Mutating an antibody Fv against a Luteibacter antitoxin protein

The target was the antitoxin Xre/MbcA/ParS-like toxin-binding domain-containing protein from Luteibacter yeojuensis.

Target sequence: MDMLAVLDQASRIDPDRGRVYRWYADDPIAGLGDRTAADLVRAGETSRLLALLREIEAAERSARHVRGK

Starting Fv, with each chain numbered sequentially: VH: EVQLVESGGGLVQPGGSLRLSCAASGFSFGSRYMHWVRQAPGKGLEWVAGIDTNDGSTYYADSVKGRFTISADTSKNTAYLQMNSLRAEDTAVYYCARVNYLQRGLLAYWGQGTLVTVSS VL: DIQMTQSPSSLSASVGDRVTITCRASQDISNFLAWYQQKPGKAPKLLISWADSLQSGVPSRFSGSGSGTDFTLTISSLQPEDFATYYCQQYRDLPLTFGQGTKVEIK

Predicted complex (target, then binder):
């Protein structure tokens, strides 16, 4: 449930499901104590992570619109 | 252990060219965004260029646009900065920096820097 | 482009003092604000991201606050090892932009 929600939200930023899954499981997130997304979900911080991913997605959409991407 | 190592700096005359390299190691997979940031002696930090390795999009500061070209070889986890038509004001330590995978500009990892000196 | 204005440019303080550095963005950057510490001869080191989230291994005397356009880095009790230059940076939009830096000197 929580893992799938995080994977789905991250996939809006990078549609490559393989890279997204490896990021979820293995990649420490700078600025969040070098924990993986999986660690944050286990710690009950899923909502915080999802909110941050939504902010990242929104910033990328805004930049692409302004720059013609 | 995560490392970024820049190379290719040196002394060059105005109008000359240099190619900088940034080799990344210790990451589970390639970075999506790679950046170059420079710092003139005694001055602050200035973003120079970035590349999105997913689609090859490149971005430049106005001060270097048309003169510098960023590129990457994702199979080698290496980014490059081709610097042409160098000017004295390009003299700086050049850092490469990597973001966290899904972030575009949070510069979580930095190399040690390579000095470029542009002088007659 | 988003301009970042840091204040002050430099300051001197004693060990144990509370130090506050401010950063203002020329437009709304939400919480896309990072703080870096740089010691002479070294690369910058990420201290705080998302305006208020400490990087792993950063002492708890460092804190960040703010959202939108006005941001603050606070060192609650300055230590000798905190002698450095501090930079804010926005990462909402490209080009990435930094404040001009604040040099902290310890007396």
């Amino acid at each position: 449930m929580d893992m799938l929600a995080v994977l789905d939200q991250a996939s809006r930023i990078d549609p490559d499901r393989g890279r997204v899954y490896r990021w979820y499981a293995d990649d420490p997130i700078a600025g969040l104590g070098d924990r993986t997304a999986a660690d944050l979900v286990r710690a009950g911080e899923t909502s915080r992570l999802l909110a941050l991913l939504r902010e990242i997605e929104a910033a990328e959409r805004s930049a692409r619109h302004v720059r013609g991407k | 252990e995560v490392q970024l190592v820049e190379s290719g700096g040196g002394l060059v005359q105005p109008g000359g060219s240099l190619r900088l390299s940034c080799a990344a190691s210790g990451f589970s997979f390639g970075s999506r965004y790679m950046h170059w940031v420079r710092q003139a002696p005694g001055k602050g930090l200035e973003w120079v260029a970035g590349i999105d390795t997913n689609d090859g999009s490149t971005y430049y500061a106005d001060s270097v646009k048309g003169r510098f070209t960023i590129s990457a070889d994702t199979s080698k986890n290496t980014a490059y900065l081709q610097m042409n038509s160098l000017r004295a004001e390009d003299t700086a330590v050049y850092y490469c920096a990597r973001v966290n995978y899904l972030q575009r500009g949070l510069l979580a990892y930095w190399g040690q820097g390579t000095l470029v000196t542009v002088s007659s | 482009d988003i301009q970042m204005t840091q204040s002050p440019s430099s300051l001197s303080a004693s060990v144990g003092d509370r130090v506050t550095i401010t950063c203002r963005a020329s437009q709304d950057i939400s919480n896309f604000l990072a703080w870096y510490q740089q010691k002479p001869g070294k690369a910058p080191k990420l201290l705080i991201s998302w305006a208020d989230s400490l990087q792993s291994g950063v002492p708890s005397r460092f804190s960040g606050s703010g959202s939108g356009t006005d941001f603050t880095l606070t060192i609650s009790s300055l230590q000798p090892e905190d002698f450095a230059t501090y930079y804010c940076q926005q990462y909402r939009d490209l080009p990435l932009t930094f404040g001009q830096g604040t040099k902290v000197e310890i007396k």

All structures were computed, and each change in binding reflects how a model judged the predicted interface, not a measurement.

The first mutant changed heavy leucine 102 to phenylalanine, in CDR-H3, where the leucine packed against target Ala10, Ile13 and Trp23. The bottom line was that predicted binding was essentially unaffected, and the mutation was set aside. The ring kept those partners and also reached target Asp14, Leu53 and Ile56. This largely hydrophobic patch seemed to have room for it, though the wider contact brought no clear benefit here.

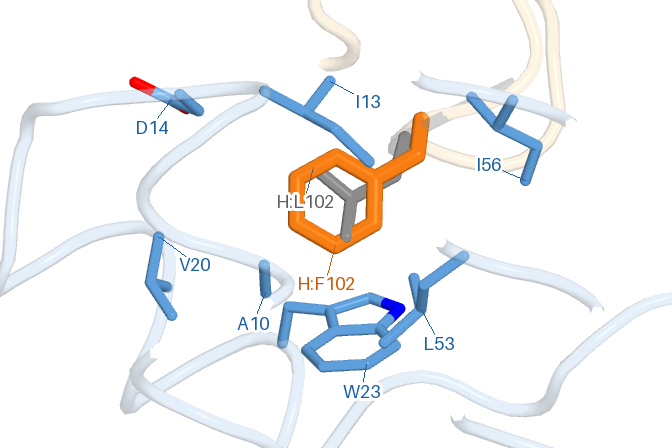
Heavy leucine 102 (gray) to phenylalanine (orange), with target residues including Ala10, Ile13 and Trp23 in blue. The close-ups each come from a single predicted structure, whose polar contacts are dashed; the text follows the consensus of the predictions, so the two can differ.

Heavy phenylalanine 29 to glutamate replaced a CDR-H1 ring that lay against target Arg22, Trp23 and Asp27. Per the model, this probably left recognition intact, and the parent sequence stood. The glutamate formed a salt bridge with target Arg22 and packed on Arg19, while heavy Ser28 gained a hydrogen bond to target Asp27. The polar gains may simply have offset the lost aromatic packing.

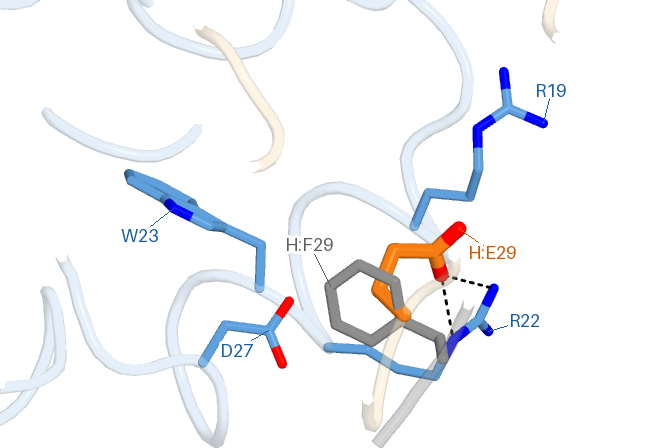
Heavy phenylalanine 29 to glutamate, with target Arg19, Arg22, Trp23 and Asp27.

The next mutant combined heavy phenylalanine 29 to tyrosine, light serine 49 to tyrosine and light serine 56 to glutamine. Besides the Phe29 contacts just described, framework Ser49 grazed target Ala30 and Gly31, and Ser56 in CDR-L2 packed on target Gly33 and Asp34. This variant was a weaker predicted binder than the parent sequence and was dropped. It could not be placed on the target with confidence. Larger side chains may have crowded the target loop, but no one mutation could be blamed.

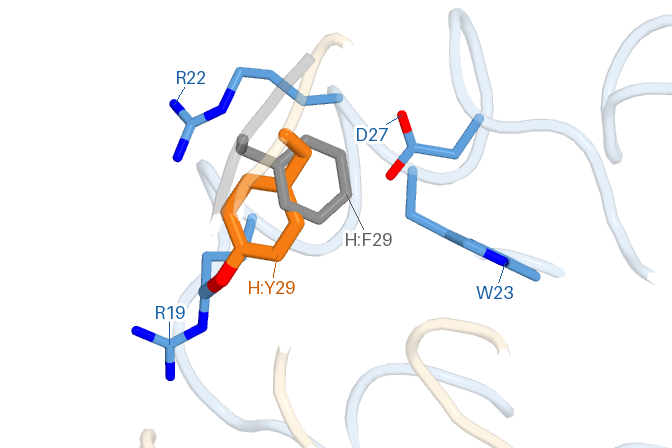
Heavy phenylalanine 29 to tyrosine, with target Arg19, Arg22, Trp23 and Asp27.

Light glutamine 55 to glutamate altered a CDR-L2 residue that hydrogen-bonded to the backbone of target Gly31. For predicted binding this was inconsequential, and it was not kept. The glutamate preserved that bond and packed on target Ala30, but brought its negative charge near target Asp34, perhaps cancelling any gain.

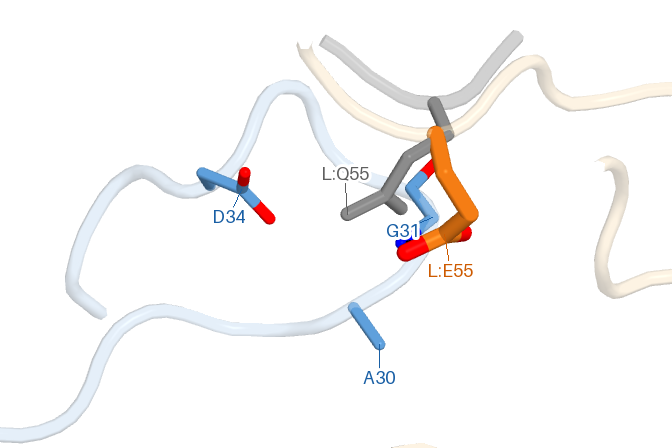
Light glutamine 55 to glutamate, with target Ala30, Gly31 and Asp34.

Light leucine 94 to phenylalanine came next, at a CDR-L3 position that only brushed target Arg67. Computed binding stayed put, as did the parent sequence. The ring found no lasting partner, which suggested that this position lay at the margin of the interface.

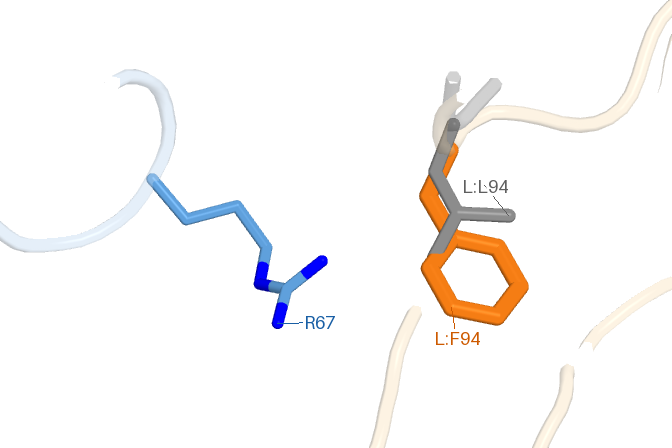
Light leucine 94 to phenylalanine, with target Arg67.

Heavy glutamine 103 to glutamate put a charge on a CDR-H3 residue that packed against target Ile56. The upshot was improved predicted binding, and this mutant became the parent sequence. The glutamate made only glancing contact with target Ile29, Gly31, Leu52 and Ile56, which did not explain the gain. One possibility was that its carboxylate suited the backbone amides of the target loop around Gly31.

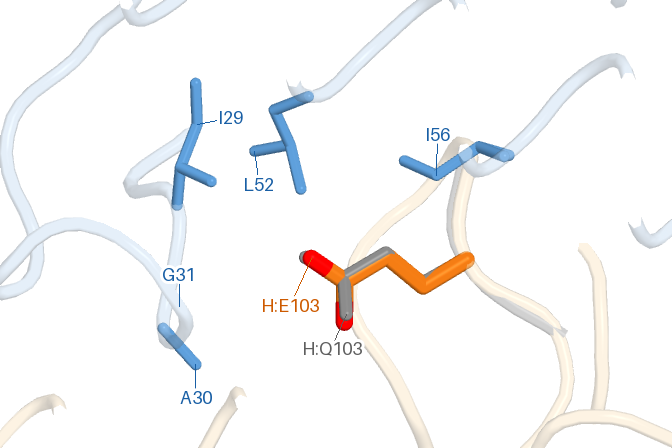
Heavy glutamine 103 to glutamate, with target Ile29, Ala30, Gly31, Leu52 and Ile56.

Heavy leucine 102 to arginine returned to the side chain resting on target Ala10, Ile13 and Trp23. According to the model, it probably impaired recognition severely, and it was discarded. No reliable binding arrangement emerged. The likely reason was the cost of burying a charged guanidinium group against a mostly nonpolar surface.

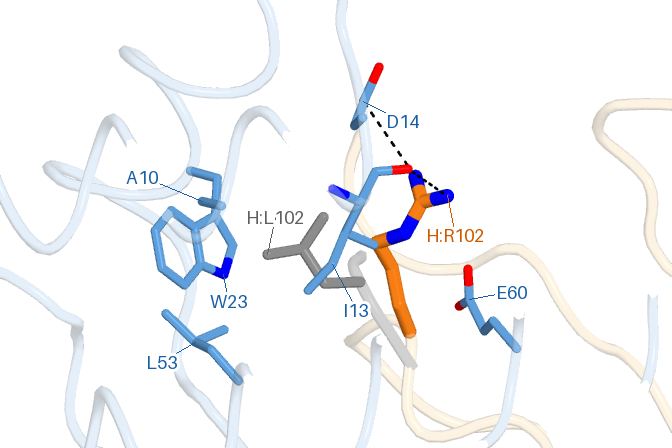
Heavy leucine 102 to arginine, with target Ala10, Ile13, Trp23 and Leu53.

A double mutant paired heavy tyrosine 59 to tryptophan with heavy leucine 102 to phenylalanine. Tyr59, in CDR-H2, had no stable target contact, while Leu102 still sat on target Ala10, Ile13 and Trp23. The mutant was predicted to be a stronger binder than the parent sequence, and both mutations were carried forward. Trp59 packed on target Arg67, and Phe102 added target Asp14 to the leucine's partners. Heavy Asn100 picked up target Pro28, while heavy Asn54 lost a hydrogen bond to target Asp14. Extra aromatic packing plausibly helped, but since Phe102 alone had been neutral in an earlier background, the credit could not be divided from this result.

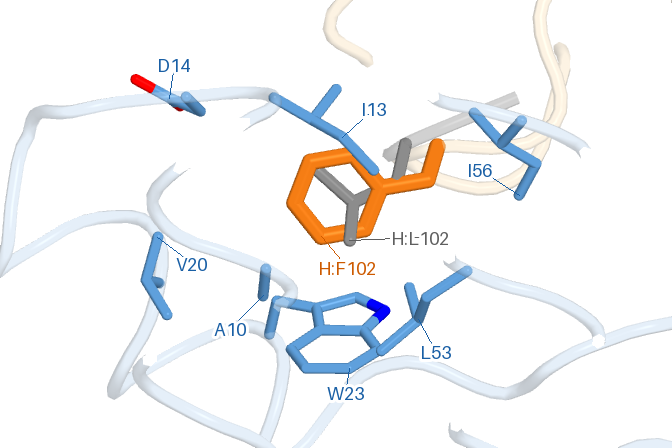
Heavy leucine 102 to phenylalanine, with target Ala10, Ile13, Asp14 and Trp23.

Heavy aspartate 55 to valine changed a CDR-H2 residue with no persistent target contact. For modelled binding this was harmful, so the aspartate stayed. The valine found no steady partner either, and the contacts left the loss unexplained. The aspartate may have supported the shape of its loop or offered a useful charge at longer range.

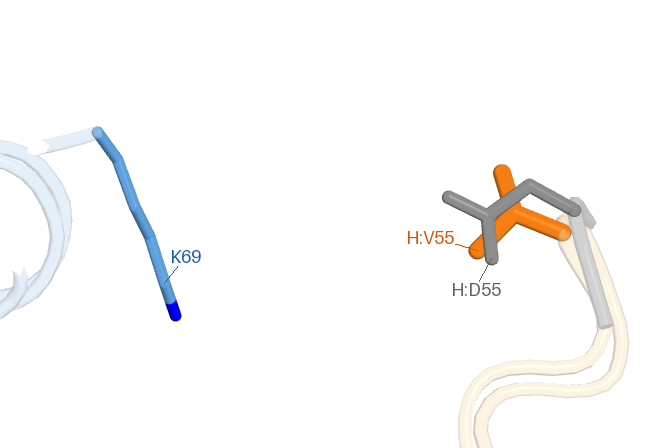
Heavy aspartate 55 to valine, with target Lys69.

Heavy phenylalanine 102 to tryptophan enlarged the ring that packed on target Ala10, Ile13, Asp14 and Trp23. Predicted binding went down sharply, and the parent sequence was retained. The indole reached further, to target Val20, Leu53 and Ile56, and light Ser56 gained contact with target Gly33. However, neighboring heavy Glu103 lost its packing on target Ile29 and Ala30 and its hydrogen bond to the Ala30 backbone. The bulkier ring probably shifted CDR-H3, touching more of the target at the expense of the adjacent anchor.

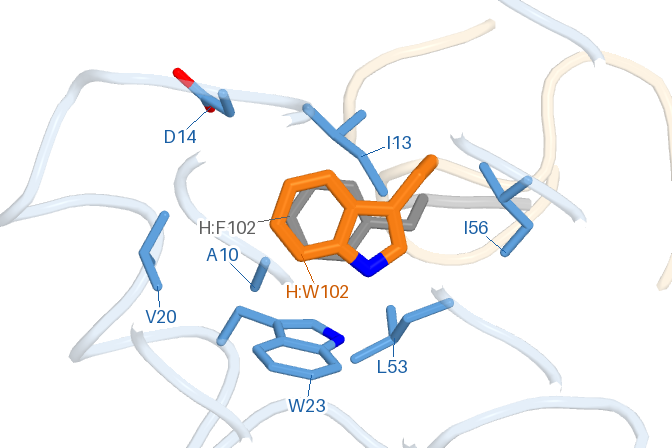
Heavy phenylalanine 102 to tryptophan, with target Ala10, Ile13, Val20, Trp23, Leu53 and Ile56.

Heavy asparagine 100 to threonine replaced a CDR-H3 residue that packed on target Pro28 and hydrogen-bonded to its backbone. The net result was a large improvement in predicted binding, and the mutant became the parent sequence. Threonine kept the packing but not the hydrogen bond, and light Ser53 lost its packing on target Gly31. The contacts did not account for such a gain, though a shorter side chain may have let CDR-H3 settle more comfortably against the target loop.

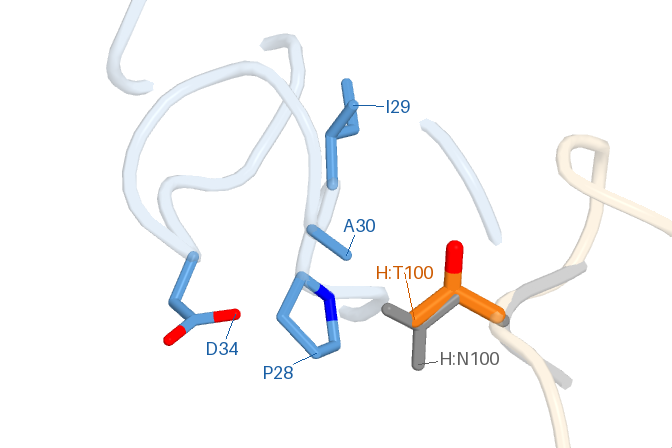
Heavy asparagine 100 to threonine, with target Pro28, Ile29, Ala30 and Asp34.

Another mutant combined heavy valine 99 to threonine, light serine 56 to alanine and light tyrosine 91 to phenylalanine. Of the old residues, only Ser56 held a steady contact, by now a hydrogen bond to target Asp34. Per the model, the combination probably enhanced recognition, and all three mutations joined the parent sequence. Ala56 merely skimmed target Asp34, and neither Thr99 nor Phe91 engaged the target consistently. The benefit may have come from packing within the Fv, but it could not be assigned to any single mutation.

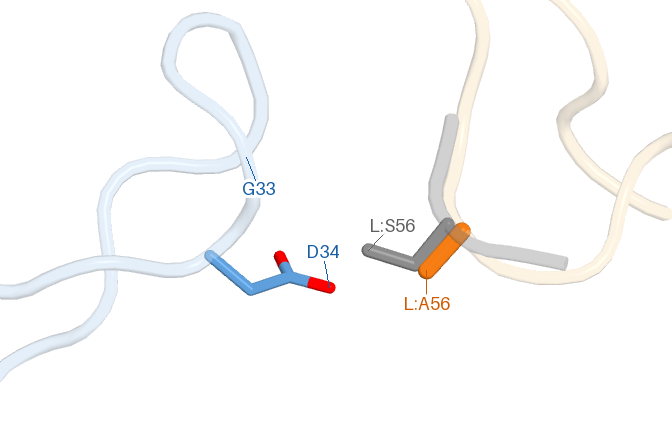
Light serine 56 to alanine, with target Gly33 and Asp34.

Heavy phenylalanine 102 to leucine restored the original residue in place of a ring now contacting target Ala10, Ile13, Asp14, Trp23 and Leu53. The revertant was a weaker predicted binder than the parent sequence, so phenylalanine remained. Leucine held only target Ile13 and Trp23, and heavy Tyr101 lost its packing on target Asp14. Phe102 therefore contributed in this background, unlike at the start, perhaps because the surrounding mutations had changed how the loop sat.

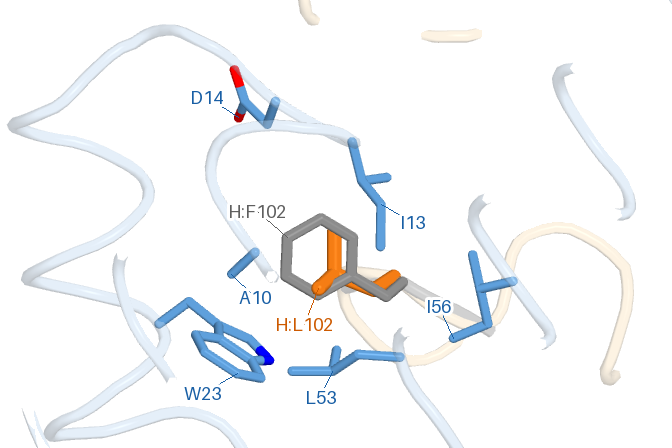
Heavy phenylalanine 102 to leucine, with target Ala10, Ile13, Asp14, Trp23 and Leu53.

Heavy tyrosine 101 to phenylalanine removed the hydroxyl from a CDR-H3 residue that hydrogen-bonded to target Asp14 and Arg19 and packed on both, as well as on Trp23 and Asp27. For computed binding this was detrimental, and it was not adopted. The ring still lay on target Asp14, Arg19 and Trp23, but the hydrogen bonds and the Asp27 contact were gone. The hydroxyl, able both to donate and to accept hydrogen bonds, appeared well matched to this oppositely charged pair.

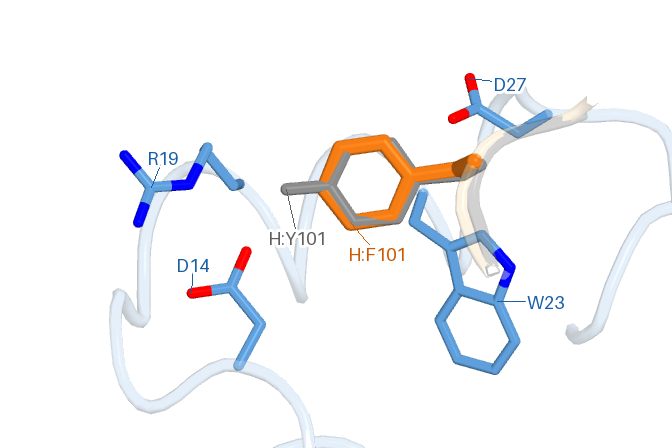
Heavy tyrosine 101 to phenylalanine, with target Asp14, Arg19, Trp23 and Asp27.

Heavy threonine 100 to alanine trimmed a side chain that by now only grazed target Pro28 and Ala30. Predicted binding held about level, and threonine was kept. Alanine made the same faint contacts, although heavy Tyr101 lost its packing on target Asp14 and light Ser53 lost a hydrogen bond to the target Gly31 backbone. This suggested that the earlier gain owed more to replacing asparagine with something smaller than to threonine's hydroxyl.

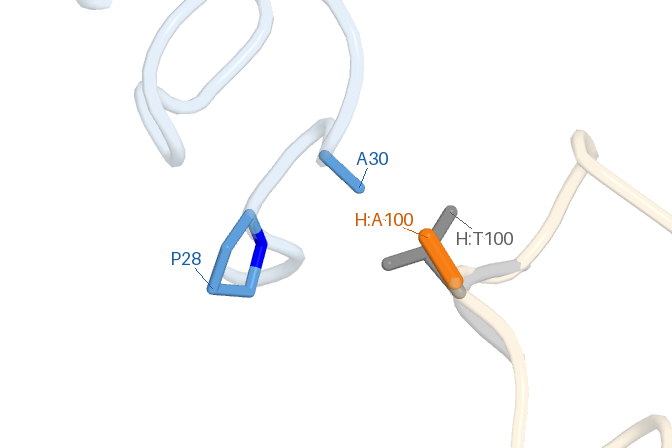
Heavy threonine 100 to alanine, with target Pro28 and Ala30.

The best design carried heavy Trp59, Thr99, Thr100, Phe102 and Glu103, with light Ala56 and Phe91. It was predicted to bind far better than the starting Fv, with a confidently modelled interface.

Final sequence: VH: EVQLVESGGGLVQPGGSLRLSCAASGFSFGSRYMHWVRQAPGKGLEWVAGIDTNDGSTWYADSVKGRFTISADTSKNTAYLQMNSLRAEDTAVYYCARTTYFERGLLAYWGQGTLVTVSS VL: DIQMTQSPSSLSASVGDRVTITCRASQDISNFLAWYQQKPGKAPKLLISWADSLQAGVPSRFSGSGSGTDFTLTISSLQPEDFATYYCQQFRDLPLTFGQGTKVEIK

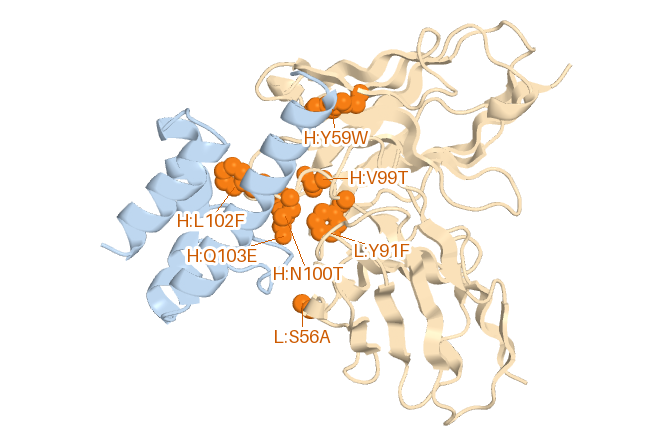
The final complex, with the target in pale blue, the Fv in pale orange and the side chains that differ from the start as orange spheres.

What the predictions favored against this target centered on CDR-H3. Heavy 100 did best with a small residue, threonine or alanine, beside target Pro28. Heavy 101 called for tyrosine, its ring on target Trp23 and its hydroxyl engaging Asp14 and Arg19. Heavy 102 needed a hydrophobic side chain of the right size, ultimately phenylalanine, for the patch around target Ala10, Ile13, Trp23 and Leu53. Heavy 103 favored glutamate, which in the final model hydrogen-bonded to the backbone of target Ala30 and Gly31.

Around this core, light Phe32 and Trp50 covered the target helix from Leu52 to Ala59 and light Ser30 hydrogen-bonded to target Glu55, though none of them was varied. Light Ser53 and Gln55 held the backbone of the target loop. Heavy 29 and light 55 each tolerated glutamate, and light 94 tolerated phenylalanine, without gain. The predictions argued against arginine or tryptophan at heavy 102, removing the hydroxyl at heavy 101, valine at heavy 55, and enlarging heavy 29, light 49 and light 56 together. Touching more of the target was not, by itself, enough to improve predicted binding.